Mutating a nanobody against the Rus Holliday junction resolvase

The target was the Rus Holliday junction resolvase from Caudoviricetes: MDCLCRVDEHDQLVYRLEFAQRPWTTNAERAGNRWERAELVKTWRSAFHVLAKSEKIPEMEWITVTVEPHQKGGRLQDVGACNPAVKAAVDGIVDAGVLPDDSSQYMKSLLFLPPQNDRNSLVLYIRGAKKERAR

The starting nanobody, numbered sequentially along its chain, was: EVQLVESGGGLVQPGGSLRLSCAASGGTSSNNLMGWFRQAPGKEREFVAAIVINIGFPAYADSVKGRFTISADNSKNTAYLQMNSLKPEDTAVYYCAKGRYYSLYDWGQGTLVTVSS

The predicted pose of the binder on its target:
Amino acid sequence: MDCLCRVDEHDQLVYRLEFAQRPWTTNAERAGNRWERAELVKTWRSAFHVLAKSEKIPEMEWITVTVEPHQKGGRLQDVGACNPAVKAAVDGIVDAGVLPDDSSQYMKSLLFLPPQNDRNSLVLYIRGAKKERAR
Amino acid sequence: EVQLVESGGGLVQPGGSLRLSCAASGGTSSNNLMGWFRQAPGKEREFVAAIVINIGFPAYADSVKGRFTISADNSKNTAYLQMNSLKPEDTAVYYCAKGRYYSLYDWGQGTLVTVSS
Repeated sequence: MDCLCRVDEHDQLVYRLEFAQRPWTTNAERAGNRWERAELVKTWRSAFHVLAKSEKIPEMEWITVTVEPHQKGGRLQDVGACNPAVKAAVDGIVDAGVLPDDSSQYMKSLLFLPPQNDRNSLVLYIRGAKKERAR
Repeated sequence: EVQLVESGGGLVQPGGSLRLSCAASGGTSSNNLMGWFRQAPGKEREFVAAIVINIGFPAYADSVKGRFTISADNSKNTAYLQMNSLKPEDTAVYYCAKGRYYSLYDWGQGTLVTVSS
């Protein structure tokens, strides 16, 4: 039974993905037109697809995601306000083959940190267990 | 129905260079990802490079970083792969790919690159 829980550092992998763009918020999404929103979703989904491939994130049995938003200037976003950007980013990670989908079977949690006022960026920390065991 | 028009490729000596291009036309684009995979004889297809064409954001496999450069012309829906310092292990059929969602891609017909002394 405990063989499946035999964990070393390779079985609990941590990946850091950063996209140097300010994540948009629920309020900005509502205020923008549909063409701008569609383009943002496509762009961010594609960017995190590329980031996951570049970092060689393997297929995972499950993941957790910690969200670290950054903005330069302006009113600081409320915690969790950037969820639309994070949804697009996670869809990109799924597109890269990291998970079959983002259902609760595979995507265990999202933790939103408060935004930092230093630069325009979104950082995701991806933790999880590799699906296939090495021999 | 997306059509991918590939060009470039051929035979080159080790240390040489080649430039591949891929233009997408037709069909409805579902995302902004274009790139290349390659398949050597007896091996599985592997990721080489990709770019988010509307913002020029690239990514590379470790094996080609520093040697290959991917770029895009968004106005032409075209991606380019500049391959420098080519090695015999780069010999493969290079497939242009345009990303869809859920790990799906539209594929070009493939372009043979042979690096041989």

All structures were computed models of the complex, and all binding outcomes were predictions rather than measurements.

The first variant carried Y105→F in the nanobody's CDR3 and was predicted to bind worse than the starting design, which remained the current lead. The tyrosine had rested against target H49 and hydrogen-bonded to it. Phenylalanine keeps the ring but lacks the hydroxyl, so the missing bond was a likely cause, although the variant could not be placed reliably on the target.

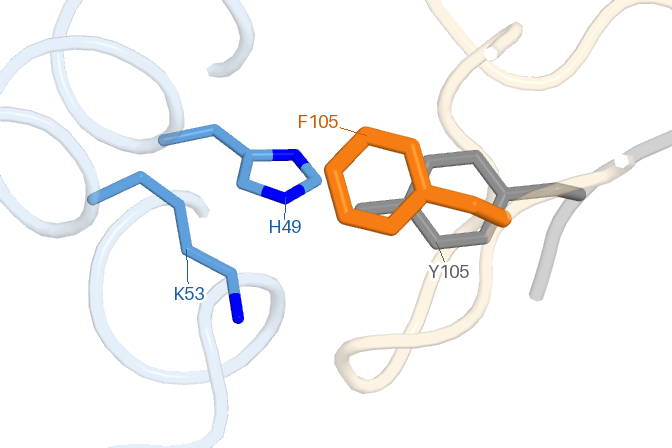
Y105→F beside target H49 and K53, with the old side chain in gray, the new one in orange and target residues in blue. Dashes in these pictures mark polar contacts in a single prediction; some don't hold up in repeat predictions, and the text doesn't count them.

At the same position, Y105→H was also expected to hurt. Histidine is aromatic and can form hydrogen bonds, but it is shorter than tyrosine. No dependable model emerged, so it was only an inference that target H49 favored both a ring and a far-reaching hydroxyl.

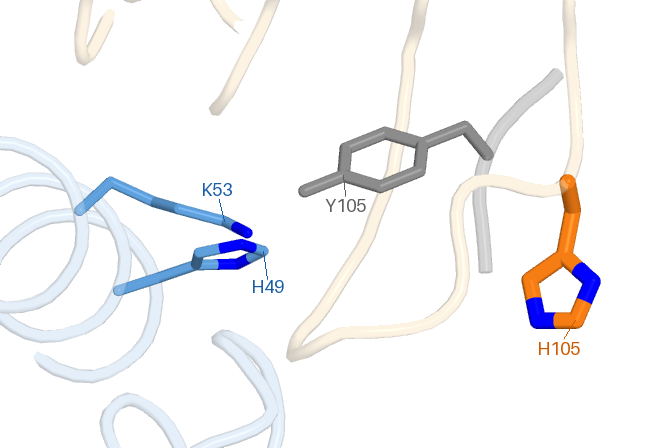
Y105→H, laid onto the earlier design's pose, with target H49 and K53.

In CDR1, L33→S had a negative predicted effect. Leucine had lain against target H49 and V50, on the face of a helix. The new arrangement was uncertain, but a small, polar serine probably could not cover that hydrophobic patch.

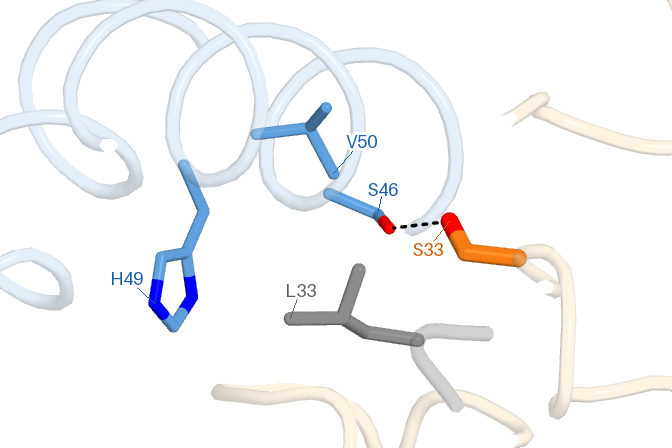
L33→S with target S46, H49 and V50.

The CDR1 mutation S30→W left predicted binding about the same and was not kept. Serine had only grazed target K42, and the tryptophan variant's placement was unclear. Tolerance of so much extra bulk suggested a position at the edge of the interface.

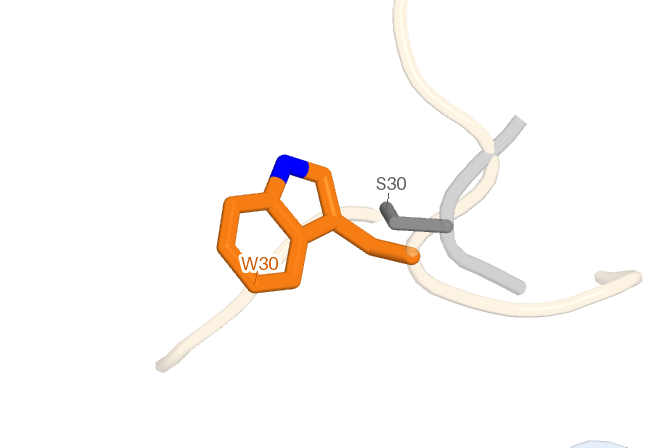
S30→W, with no target residue close enough to be drawn.

One residue along, N31→S was expected to help, and this variant became the current lead. Asparagine had made only marginal contact with target S46, whereas serine formed a hydrogen bond to it. The shorter side chain apparently put a polar group at a more suitable distance.

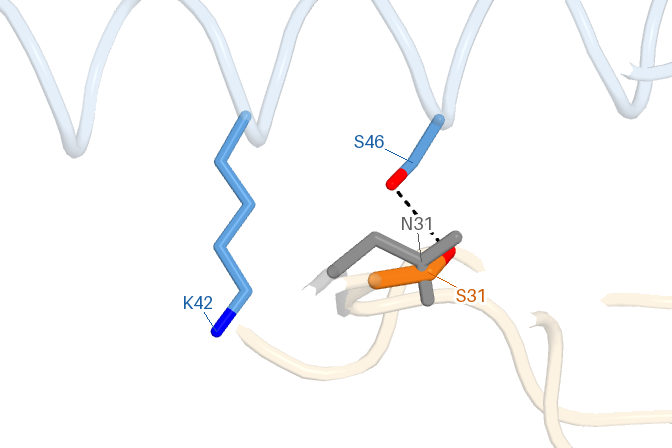
N31→S with target K42 and S46.

In CDR2, V52→I was predicted to destabilize the complex greatly. Valine had fitted against target S46 and A47, and the variant had no trustworthy placement. Isoleucine is only one carbon larger, which suggested that the helix lay too close here to leave spare room.

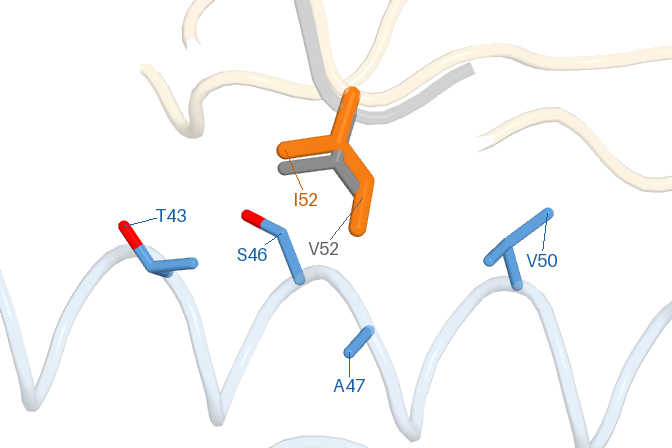
V52→I with target T43, S46, A47 and V50.

With Y102→I in CDR3, the modelled interface deteriorated. The residue's backbone hydrogen bond to target D95 survived, but the tyrosine's packing against target V94 disappeared. A shorter, branched side chain seemed unable to stand in for the flat ring.

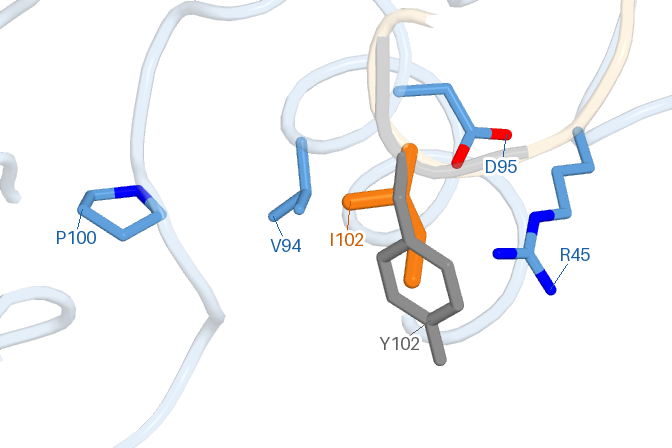
Y102→I with target R45, V94, D95 and P100.

The variant with N54→Y in CDR2 was predicted to bind far worse. Asparagine had hydrogen-bonded to target T43. The models did not settle on a new arrangement, but tyrosine carries its polar group beyond a bulky ring and probably could not make that bond in the same space.

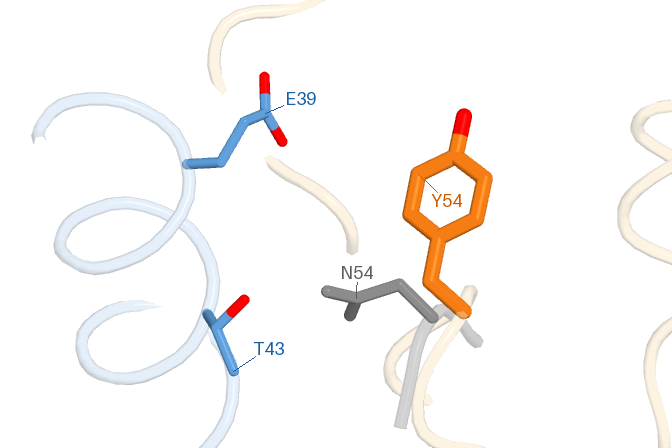
N54→Y with target E39 and T43.

For Y101→D in CDR3 the predicted effect was positive, and the mutation joined N31→S in the current lead. Tyrosine had leaned on target R45 and D95, while aspartate held no steady contact. Backbone hydrogen bonds from nanobody Y102 and S103 to target D95 were lost as well. A negative charge near the positive R45 may have been useful, but the contacts did not explain the gain.

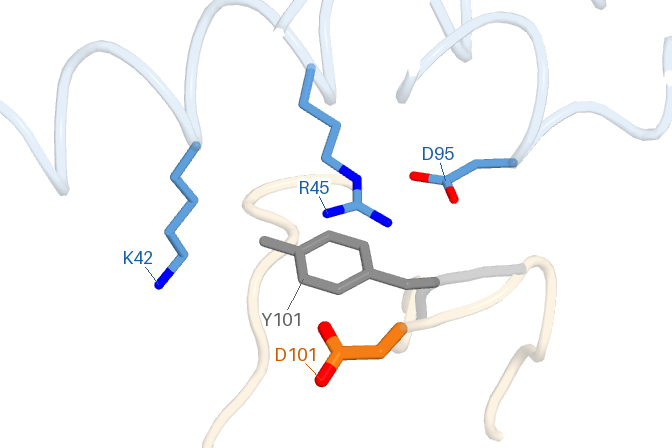
Y101→D with target K42, R45 and D95.

Back in CDR2, F57→M was expected to hurt severely. The phenyl ring had covered a hydrophobic patch formed by target F19, A47, V50 and L51. Methionine is also nonpolar, but it is narrow and flexible. Although its position was unresolved, the result suggested that the patch needed the ring's breadth.

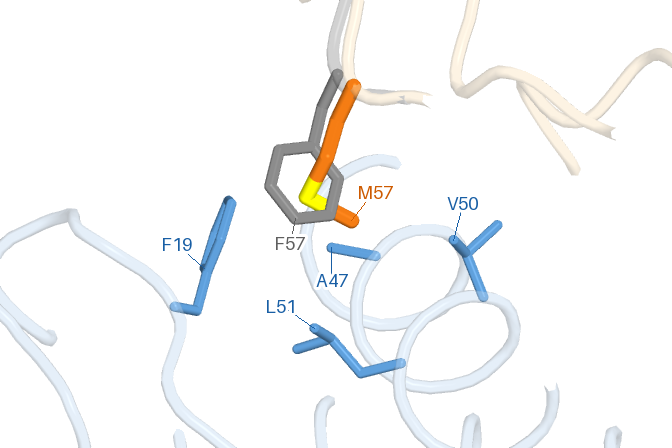
F57→M with target F19, A47, V50 and L51.

The predicted effect of Y102→F in CDR3 was neutral, and the current lead stood. Its tyrosine only brushed target R45 and D95. With phenylalanine, the backbone bonds from nanobody positions 102 and 103 to D95 returned, and nanobody D101 formed a salt bridge with R45. However, D101 also came near the like-charged D95, which may have offset those gains.

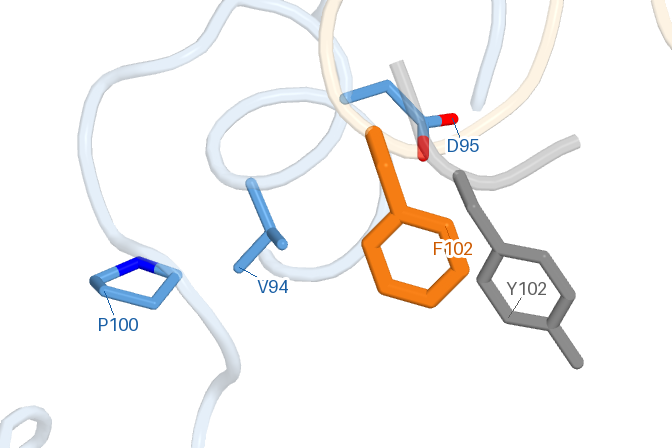
Y102→F with target V94, D95 and P100.

After I55→Y in CDR2, the modelled interface deteriorated sharply. Isoleucine had nestled against target F19 and T43. The variant gave no reliable structure, but a longer ring with a polar tip was plausibly a poor fit for a site that held a compact aliphatic group.

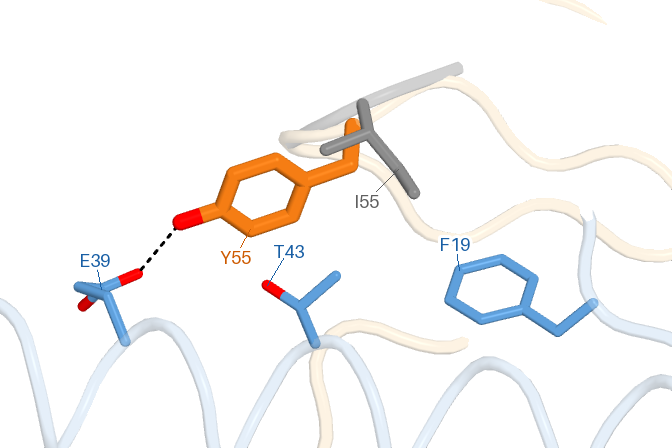
I55→Y with target F19, E39 and T43.

In CDR3, S103→R was predicted to destabilize the complex strongly. Serine had touched target D95 and hydrogen-bonded to the backbone of V94 and D95. Arginine lay against target D95 and G97 without those bonds, and the nanobody shifted on the target. The long, charged side chain probably interfered with the close approach to the target backbone.

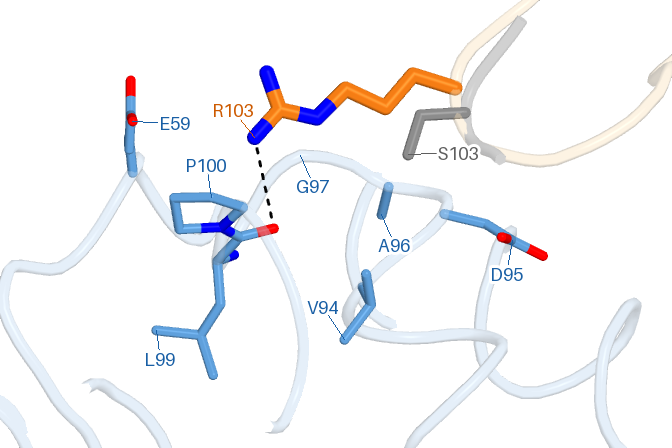
S103→R with target residues including V94, D95, A96 and G97.

Next door, Y102→L had a large negative predicted effect. Like tyrosine, leucine made only glancing contact with target R45 and D95, and nanobody N32 even gained a hydrogen bond to target E39. These contacts did not account for the drop, though the variants at position 102 together pointed to a preference for an aromatic ring.

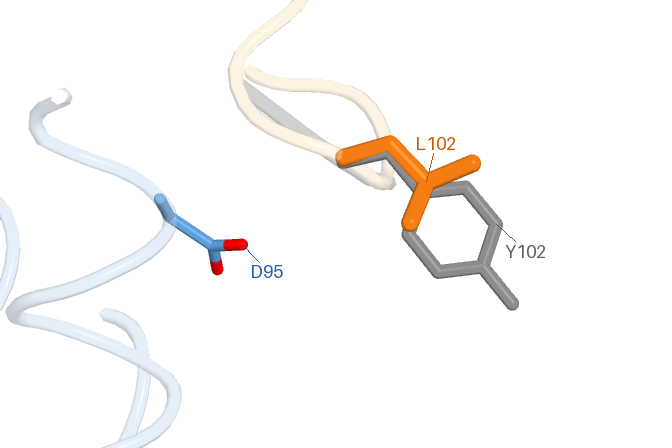
Y102→L with target D95.

The variant with S103→N was predicted to bind about as well as the current lead and was not adopted. In place of serine's contacts, asparagine hydrogen-bonded to target K53, made a main-chain bond with D95 and touched A96 and G97. Nanobody Y102 also regained its contact with target V94 and its backbone bond to D95. A modest polar residue seemed acceptable here, but the added contacts brought no net advantage.

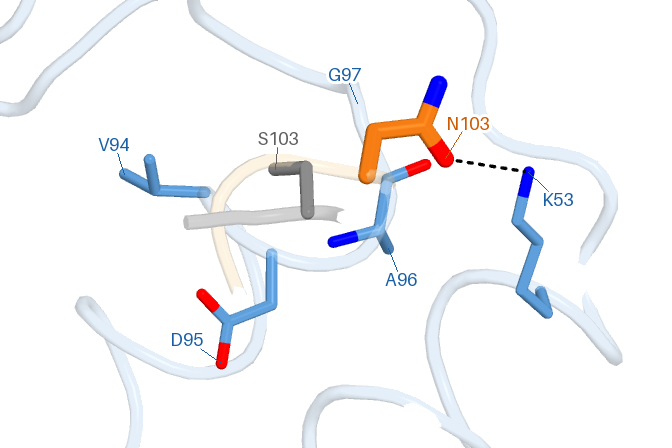
S103→N with target K53, V94, D95, A96 and G97.

In CDR1, L33→M was predicted to stabilize the complex and was added to the current lead. Leucine had contacted target H49 and V50, whereas methionine met only V50. Elsewhere, nanobody F57 lost its contact with V50, framework F37 reached target K53, and nanobody Y102 and S103 recovered their backbone bonds to target D95. The benefit may have come from a flexible, nonpolar side chain letting the surrounding interface resettle.

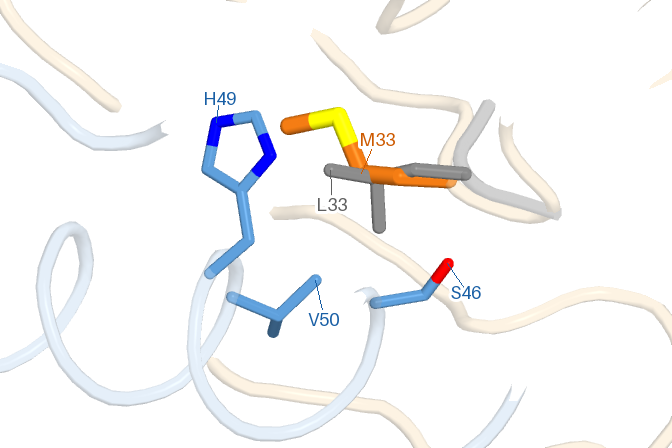
L33→M with target S46, H49 and V50.

The CDR2 mutation V52→W was expected to hurt greatly. It put the largest side chain where valine had sat against target S46 and A47, and no convincing bound arrangement was found. As with isoleucine at this position, crowding was the likely reason.

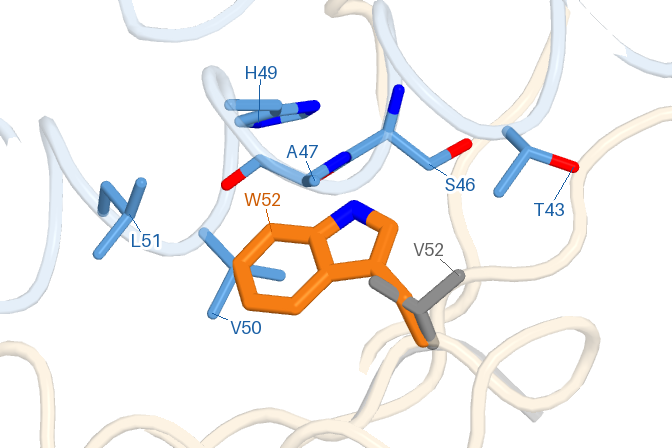
V52→W, laid onto the earlier design's pose, with target residues including S46, A47 and V50.

With M33→I in CDR1, the modelled interface improved, and the variant became the current lead. Where methionine had touched only target V50, isoleucine spanned S46, H49 and V50, suggesting that its branched shape suited the helix surface. Nanobody F57 regained target V50, nanobody Y102 settled against target R45, and framework E46 formed a salt bridge with target K56. In exchange, the nanobody lost the F37 contact with K53 and the backbone bonds from Y102 and S103 to D95.

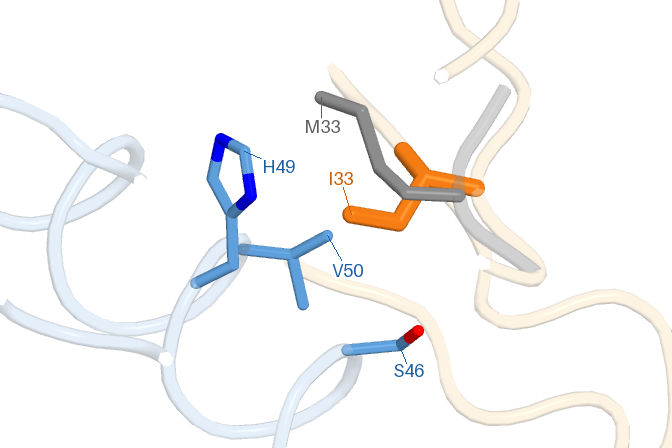
M33→I with target S46, H49 and V50.

The best design overall combined N31→S, L33→I and Y101→D. It was predicted to bind far better than the starting nanobody, and its interface was modelled with confidence. Its sequence was: EVQLVESGGGLVQPGGSLRLSCAASGGTSSSNIMGWFRQAPGKEREFVAAIVINIGFPAYADSVKGRFTISADNSKNTAYLQMNSLKPEDTAVYYCAKGRDYSLYDWGQGTLVTVSS

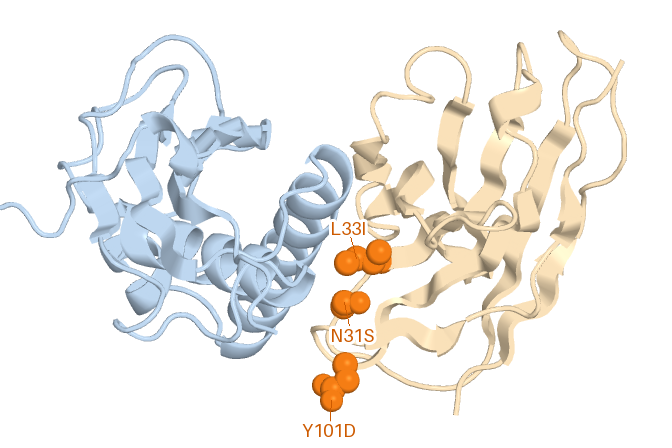
The final complex, with the target in pale blue, the nanobody in pale orange and the side chains that differ from the start as orange spheres.

Taken together, the predictions favored a closely fitted nonpolar surface over the target helix from T43 to L51 and the neighboring F19. On the nanobody, this meant a hydrophobic residue at 33, with isoleucine the best of those tried, a small valine at 52, a compact isoleucine at 55 and a broad phenylalanine at 57. Framework F47 and E46 extended the interface toward target K53, S54 and K56, though neither was tested.

Around that core, the predictions favored keeping the hydrogen bonds from nanobody N54 to target T43 and from nanobody Y105 to target H49. They also preferred serine at 31, although its bond to target S46 was not evident in the final model, along with aspartate over tyrosine at 101, an aromatic ring at 102 and a small polar residue at 103. Backbone bonds to target D95 came and went without tracking the outcome. The changes to avoid were added bulk at 52, 54 or 55, arginine at 103, serine at 33, loss of the ring at 57 or 102, and loss of the tyrosine hydroxyl at 105.